Q: The target is a UL30 family ribosomal protein: MEETKKTKAKKESSFEKDLGENKNKIEHKPSHGSGKITVVIRIAGEVKVKPEVRETLDRLRLRRKYTCILVKTHDKALMGMVDRVKYHVSYGEIEKDILEKLIRARAMSVKKEKINAGDISDEIIKGKSLSDLGLKPFFRLHPPRGGIRSKIQYPKGVLGNNKQDINKLVERML

The starting antibody Fv, numbered sequentially along each chain, is: VH: QITLKESGPTLVKPTQTLTLTCTFSGFSRYTSSFIESWIRQPPGKALEWLALIEYDDWTENNPSLKSRLTVTKDTSKNQVVLTMTNMDPVDTATYYCARENEYGAFDYWGQGTLVTVSS VL: DIQMTQSPSSLSTSVGDRVTITCRASQGIDDELAWYQQKPGKAPKLLIYEANRLQSGVASRFSGSGSGTDFTFTISSLQPEDVATYFCQQSFDDLFTFGQGTKLEIK

Predicted complex (target, then binder):
């Protein structure tokens, strides 16, 4: 009782602030064709981080290495923030089957309830946020099995827009 | 220079609620992105992480104590507040507030405050 | 839960000696490990993070190595001011588990 109230209240406040208040105009998703989801993964950097980049990482909830968030691919504001930090993250469009694996392996209910990964992934594609579904608004991933070959921009390295190859990276981090 | 300082009672009776405040001073523009944790150390024992709060009021707490802990932040006063209910003599410890860096290590600590729980 | 086991529990050596302290995690934590120094009555001081990265302002005689489950902290040449208790800490999960500590003394 007490624990659930504390966790729920703080989670909602944090998540809504990070997603930008007053942007609730239209989240009208086509019932056919489903909305596209971009997954964004913080890869730890060794270089001094400019204040503007650090603030952007914080606002995206990418404070720790291997933290992972979901962004609606058509959200130009959030995708612009992702581009601003492209030298510190790996991102790309996640496939539905990989999204379901991610949710099954790493999603955490705020109330510690059992999670149906199929139902949750379906609702995310329809436009619901992790917070709307009672989940922590981020994932903590395992370091990539097999390691990271290079911390330079895709395709020579892991950083930036990995396009469809992000799905291979996510699977190695479950 | 960023500094942290814990304040609150040093003696608490069993079953009472402990309230500790962490006050930040020497701010830079980074304080809005500050993650603060509460960590305690019983005399002669290992440190134990209790809870954290992020700049946007997201919180997490140690599940072994989760029903007893509340962390809040007042950015207008540059304070983070820990509330811990139903204190017991086993909760006697030095309580620290600490800042987490982006690698999950605590790079800034307050001086700590010893809280003794006894009749 | 991830348990952190340090050894030795105490160590007494001479000024100028090389000091080695180990920390073992009960499961793999990659490089998510930090080392702290704590002097009596003081808060811990971060020395090493991410297993082998030296914190700013920390003397170069301190170093760390290891990954996975086995980690080593080294003082290359012990100085009198290094008398303290040293702790490891993992950050791989939400518990931030600390080792029990190693008390370092000078003979």
């Amino acid at each position: 009782m007490e624990e659930t109230k504390k966790t729920k209240a703080k989670k909602e406040s944090s998540f809504e602030k990070d997603l930008g208040e007053n942007k609730n105009k239209i989240e009208h998703k086509p019932s056919h064709g489903s909305g596209k989801i971009t997954v964004v993964i913080r890869i730890a950097g060794e270089v001094k981080v400019k204040p503007e980049v650090r603030e952007t990482l914080d606002r995206l909830r990418l404070r720790r290495k291997y933290t992972c968030i979901l962004v609606k691919t058509h959200d130009k504001a959030l995708m612009g923030m992702v581009d601003r930090v492209k030298y510190h993250v790996s991102y790309g469009e996640i496939e539905k089957d990989i999204l379901e694996k991610l949710i099954r392996a790493r999603a955490m209910s705020v109330k510690k309830e059992k999670i149906n990964a199929g139902d949750i992934s379906d609702e995310i594609i329809k436009g619901k946020s992790l917070s709307d579904l009672g989940l922590k608004p981020f994932f903590r991933l395992h370091p990539p099995r097999g390691g990271i070959r290079s911390k330079i921009q895709y395709p020579k390295g892991v950083l930036g827009n990995n396009k469809q190859d992000i799905n291979k990276l996510v699977e190695r981090m479950l | 220079q960023i500094t942290l300082k814990e304040s609150g009672p040093t003696l608490v009776k069993p079953t009472q609620t402990l309230t500790l405040t962490c006050t930040f001073s020497g701010f830079s523009r980074y304080t809005s992105s500050f993650i603060e944790s509460w960590i305690r150390q019983p005399p002669g024992k290992a440190l134990e992480w209790l809870a954290l709060i992020e700049y946007d009021d997201w919180t997490e707490n140690n599940p072994s104590l989760k029903s007893r802990l509340t962390v809040t932040k007042d950015t207008s006063k540059n304070q983070v507040v820990l509330t811990m209910t139903n204190m017991d003599p086993v909760d006697t410890a030095t309580y620290y507030c600490a800042r987490e860096n982006e690698y999950g290590a605590f790079d800034y600590w307050g001086q700590g405050t010893l809280v003794t729980v006894s009749s | 839960d991830i348990q952190m086991t340090q050894s030795p529990s105490s160590l007494s050596t001479s000024v100028g000696d090389r000091v080695t302290i180990t920390c073992r995690a009960s499961q793999g934590i990659d490089d998510e490990l930090a080392w702290y120094q704590q002097k009596p009555g003081k808060a811990p001081k971060l020395l090493i993070y991410e297993a082998n990265r030296l914190q700013s302002g920390v003397a170069s005689r301190f170093s760390g190595s290891g990954s996975g489950t086995d980690f080593t902290f080294t003082i290359s040449s012990l100085q009198p001011e290094d008398v303290a208790t040293y702790f490891c800490q993992q950050s791989f999960d939400d518990l931030f588990t600390f080792g029990q500590g190693t008390k370092l003394e000078i003979k």

A: All structures and binding outcomes here are computed, not measured.

Q: What does the first trial, VH S32R + VH E60D + VL F92Y, do?

A: Predicted binding is much stronger, and all three substitutions stay. VH Arg32 now grazes target Glu55 and Asp58, plausibly suiting that acidic helix. The shorter VH Asp60 keeps the salt bridge to target Lys136, while VL Tyr92 trades packing against target Pro143 for a slight touch on His142. The pose shifts, and no single substitution can be credited.

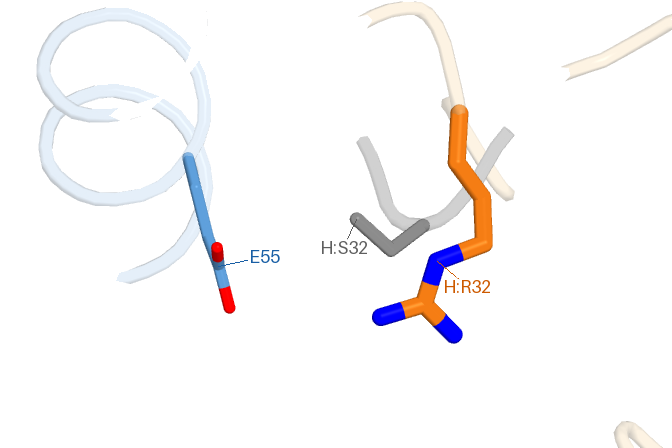
VH S32R near target Glu55, with the old binder overlaid on the new pose (old side chain gray, new orange, target blue). Each close-up shows one of several predicted models, with close polar atoms joined by dashes; the text counts only contacts that most of the models share.

Q: And adding VH D56E + VH N101D?

A: This scores above the best design so far and replaces it. VH Glu56 loses the salt bridge to target Arg61, and VH Asp101 still only brushes target Arg64. The gain may come from a shifted pose, which brings VH Glu54 against target Phe138 and VH Tyr55 against target Arg61.

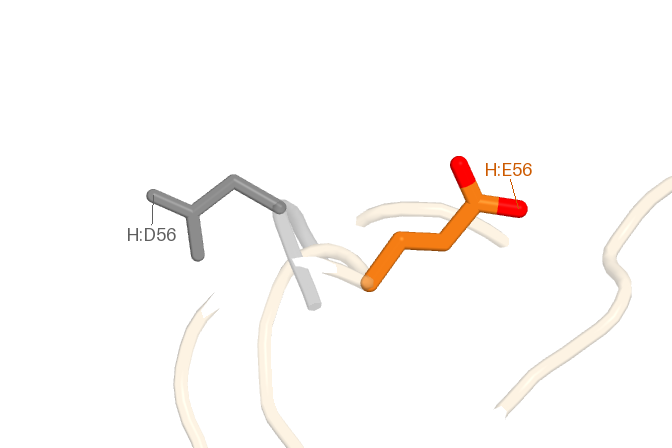
VH D56E, with no target residue close enough to draw.

Q: What about VL D30S + VL N52S + VL F96P?

A: The set is computed to be favorable and carries forward. VL Ser30 keeps the contact with target Pro143, VL Ser52 stays off the interface, and VL Pro96 gives up a faint touch on target Arg64. The benefit may be indirect: VH Tyr30 now meets target Pro51, and VH Tyr55 meets target Asp58 and Arg63.

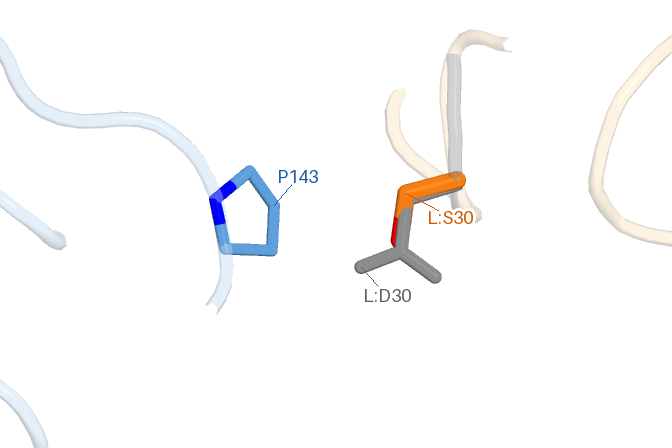
VL D30S beside target Pro143.

Q: How does VH Y55P + VL Y92S fare?

A: Predicted binding is far weaker, so both are dropped. In CDR-H2, VH Tyr55 lies against target Asp58, Arg61, Arg63 and Phe138 and hydrogen-bonds to the backbone of Leu62 and Arg63. Proline keeps only the Arg63 packing. VL Tyr92 by now hydrogen-bonds to target His142 and rests on it and Pro143, which serine hardly reaches. Losing either ring could be costly.

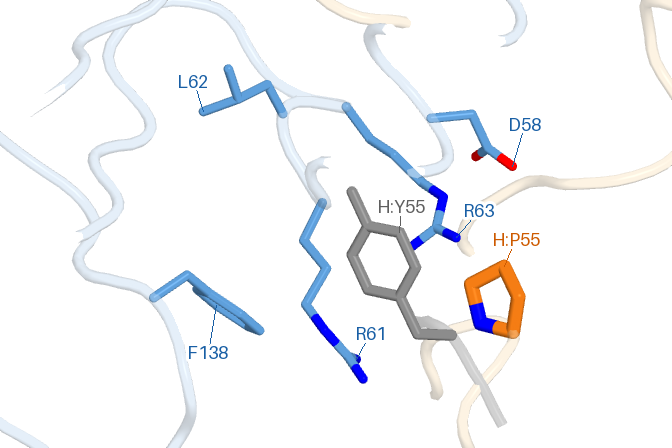
VH Y55P among target Asp58, Arg61, Leu62, Arg63 and Phe138.

Q: And VH R32Y + VH Y55W + VL S91D?

A: It scores below the best design so far and is set aside. VH position 32 has no steady contact either way, and VH Trp55 loses the tyrosine's whole network, suggesting that an aromatic ring alone is insufficient. VL Asp91 gains a salt bridge to target Arg64, but VL Asp94 loses its own to target Arg140.

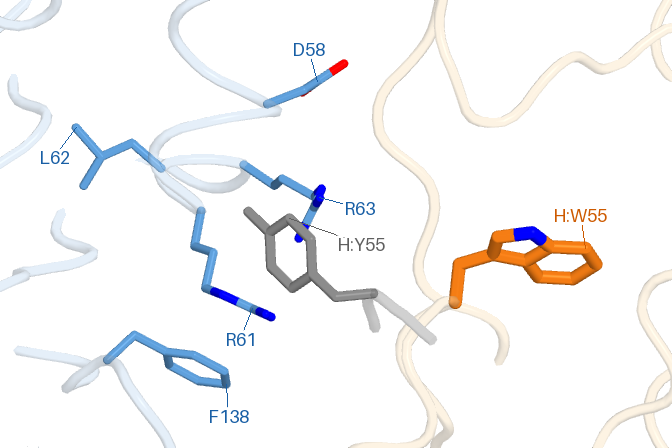
VH Y55W among target Asp58, Arg61, Leu62, Arg63 and Phe138.

Q: What happens with VH Y30S + VH E54Y?

A: The pair is computed to be highly unfavorable and is discarded. It removes the CDR-H1 ring lying along target Pro51, Arg54 and Glu55, and the acid beside target Phe138. No reliable pose emerges, so the new contacts are unknown.

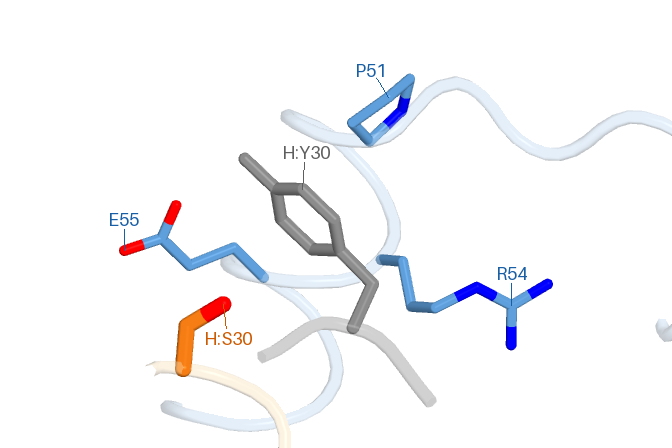
VH Y30S, overlaid on the earlier pose, with target Pro51, Arg54 and Glu55.

Q: What of VH F34L + VH E54R + VH D57S?

A: It scores far below the best design so far, which stands. VH Phe34 only skims target Arg63, and VH Asp57 has no steady partner. VH Arg54 might be repelled by this basic surface, but the variant cannot be placed with confidence.

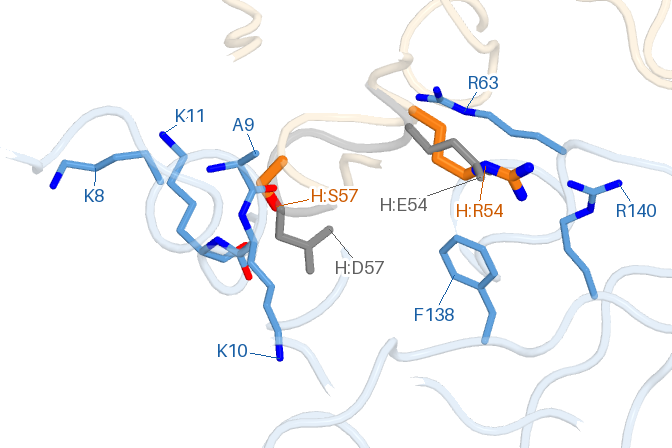
VH E54R + VH D57S, overlaid on the earlier pose, with target residues including Arg63, Phe138 and Arg140.

Q: And VH E54I + VH E100R + VL E32F?

A: Predicted binding is much weaker, and nothing is kept. Three acids disappear, including VH Glu100, which pairs with target Arg64, and VL Glu32, which adjoins target Pro143. Poorer charge matching is plausible, though the pose is too uncertain to show it.

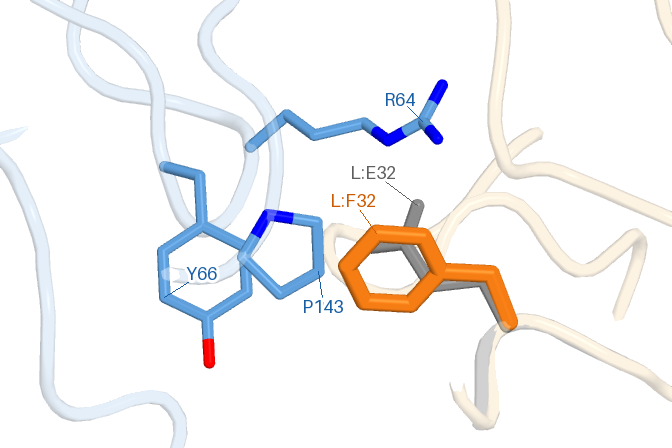
VL E32F, overlaid on the earlier pose, with target Arg64, Tyr66 and Pro143.

Q: What does VH S33T + VH T59I do?

A: It scores about level with the best design so far and is not adopted. VH Thr33 loses serine's contact with target Asp58, while VH Ile59 newly grazes target Lys112. VH Arg29 also loses its salt bridge to target Glu55. These contacts do not explain the unchanged outcome.

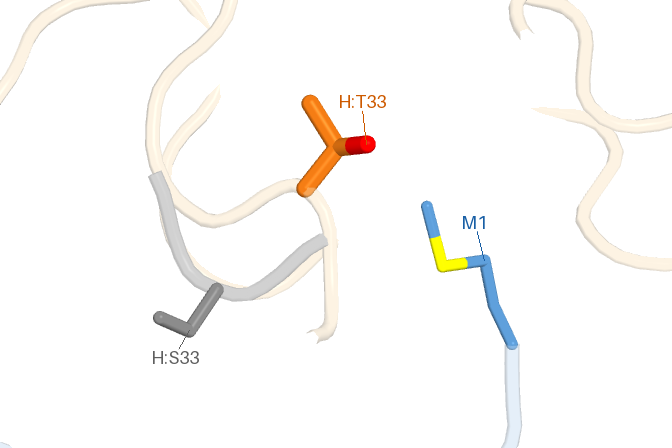
VH S33T with target Met1.

Q: How about VH Y30I + VH D57W + VH E100Y?

A: This trial is computed to be unfavorable and is dropped. VH Ile30 loses the tyrosine's hold on the target helix, and VH Trp57 finds no partner. VH Tyr100 leans against target Arg64 but cannot form the salt bridge, so packing may be a poor replacement for charge here.

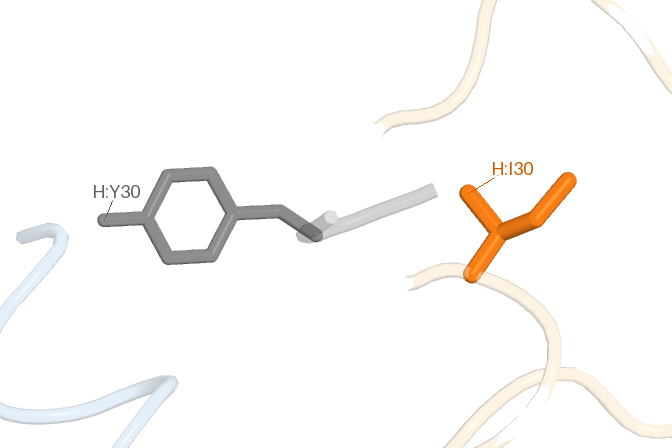
VH Y30I, with no target residue near enough to show.

Q: And VH R29L + VH E54F?

A: Predicted binding is far weaker, so neither stays. Leucine cannot make VH Arg29's salt bridge to target Glu55, and VH Phe54 removes the acid beside target Phe138. Either could matter, and there is no dependable pose to interpret.

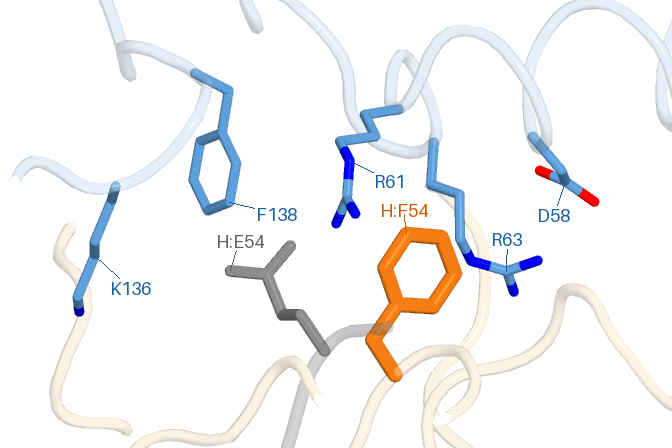
VH E54F with target Asp58, Arg61, Arg63, Lys136 and Phe138.

Q: What comes of VH E100L + VL S91A + VL D94R?

A: It scores below the best design so far and is rejected. VH Leu100 merely brushes target Arg64, and VL Arg94 exchanges a salt bridge to target Arg140 for contact with Met108. VL Ala91 keeps the backbone hydrogen bond to target Arg64, but not to Arg140. The lost charge pairs probably contribute.

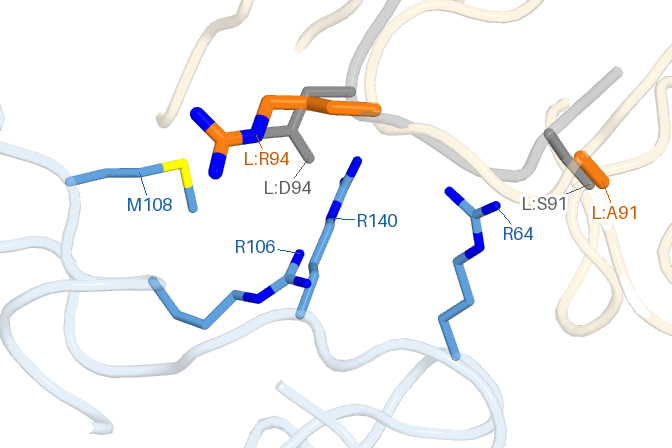
VL D94R + VL S91A with target Arg64, Arg106, Met108 and Arg140.

Q: And VH D101R + VL E32A + VL Y92N?

A: These are computed to be strongly unfavorable and are left out. VH Arg101 puts a positive charge where aspartate grazes target Arg64, and the VL substitutions shrink two side chains touching target Pro143. Repulsion and lost packing are possible, but the pose is unresolved.

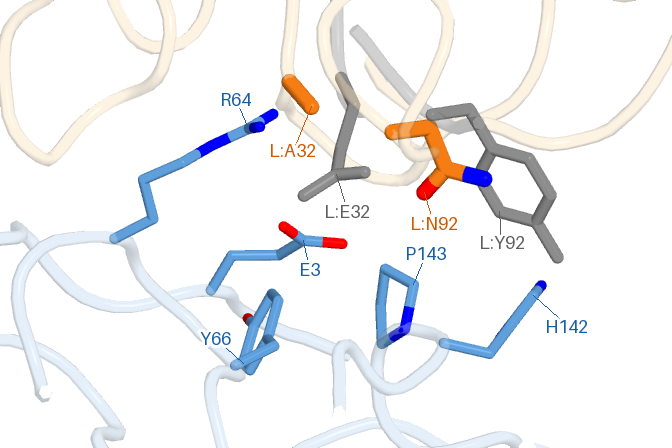
VL Y92N + VL E32A with target Glu3, Arg64, Tyr66, His142 and Pro143.

Q: What about VH D60Q + VL S30V + VL E50F?

A: Predicted binding is much weaker, and the set is discarded. Beforehand, VH Asp60 skims target Met108, VL Ser30 meets target Pro143, and VL Glu50 pairs with target Lys65. Losing that salt bridge is a reasonable suspect, although no trustworthy pose confirms it.

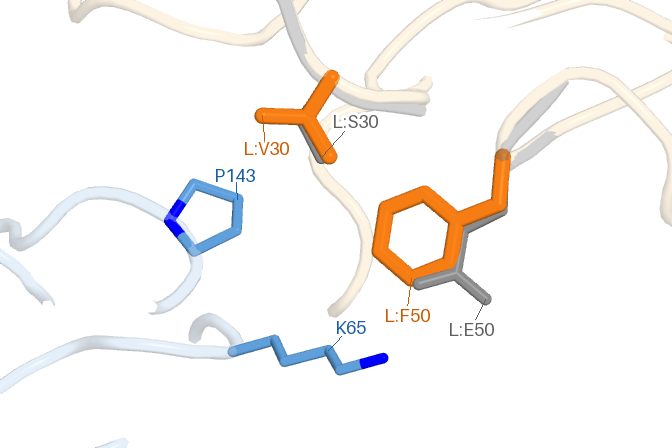
VL E50F + VL S30V, overlaid on the earlier pose, with target Lys65 and Pro143.

Q: Which design is best overall?

A: The third trial's design, which scores far above the start and has a confident predicted interface. It carries VH S32R + D56E + E60D + N101D and VL D30S + N52S + F92Y + F96P: VH: QITLKESGPTLVKPTQTLTLTCTFSGFSRYTRSFIESWIRQPPGKALEWLALIEYEDWTDNNPSLKSRLTVTKDTSKNQVVLTMTNMDPVDTATYYCAREDEYGAFDYWGQGTLVTVSS VL: DIQMTQSPSSLSTSVGDRVTITCRASQGISDELAWYQQKPGKAPKLLIYEASRLQSGVASRFSGSGSGTDFTFTISSLQPEDVATYFCQQSYDDLPTFGQGTKLEIK

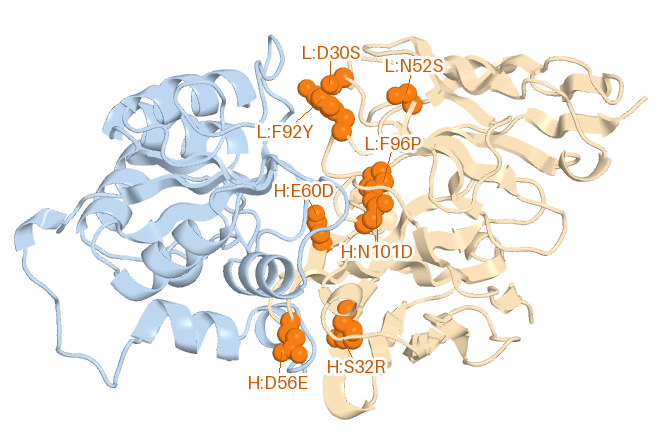
The final complex, with the target pale blue, the binder pale orange and the substituted side chains as orange spheres.

Q: What does this target want from a binder?

A: The predictions favor acids facing its basic residues: VH Glu100 at target Arg64, VH Glu102 at target Arg42, VL Glu50 at target Lys65 and VL Asp94 at target Arg140. Conversely, VH Arg29 matches target Glu55. They also favor tyrosines, which can both pack and hydrogen-bond: VH Tyr30 on the target helix, VH Tyr55 at the target's Arg61 to Arg63 loop, and VL Tyr92 at target His142 and Pro143.

They disfavor replacing those tyrosines, or neutralizing or reversing the paired charges. VH Glu54 also seems worth keeping, since every variant lacking it scores far lower. Because substitutions always come in groups, each single-position preference remains an inference.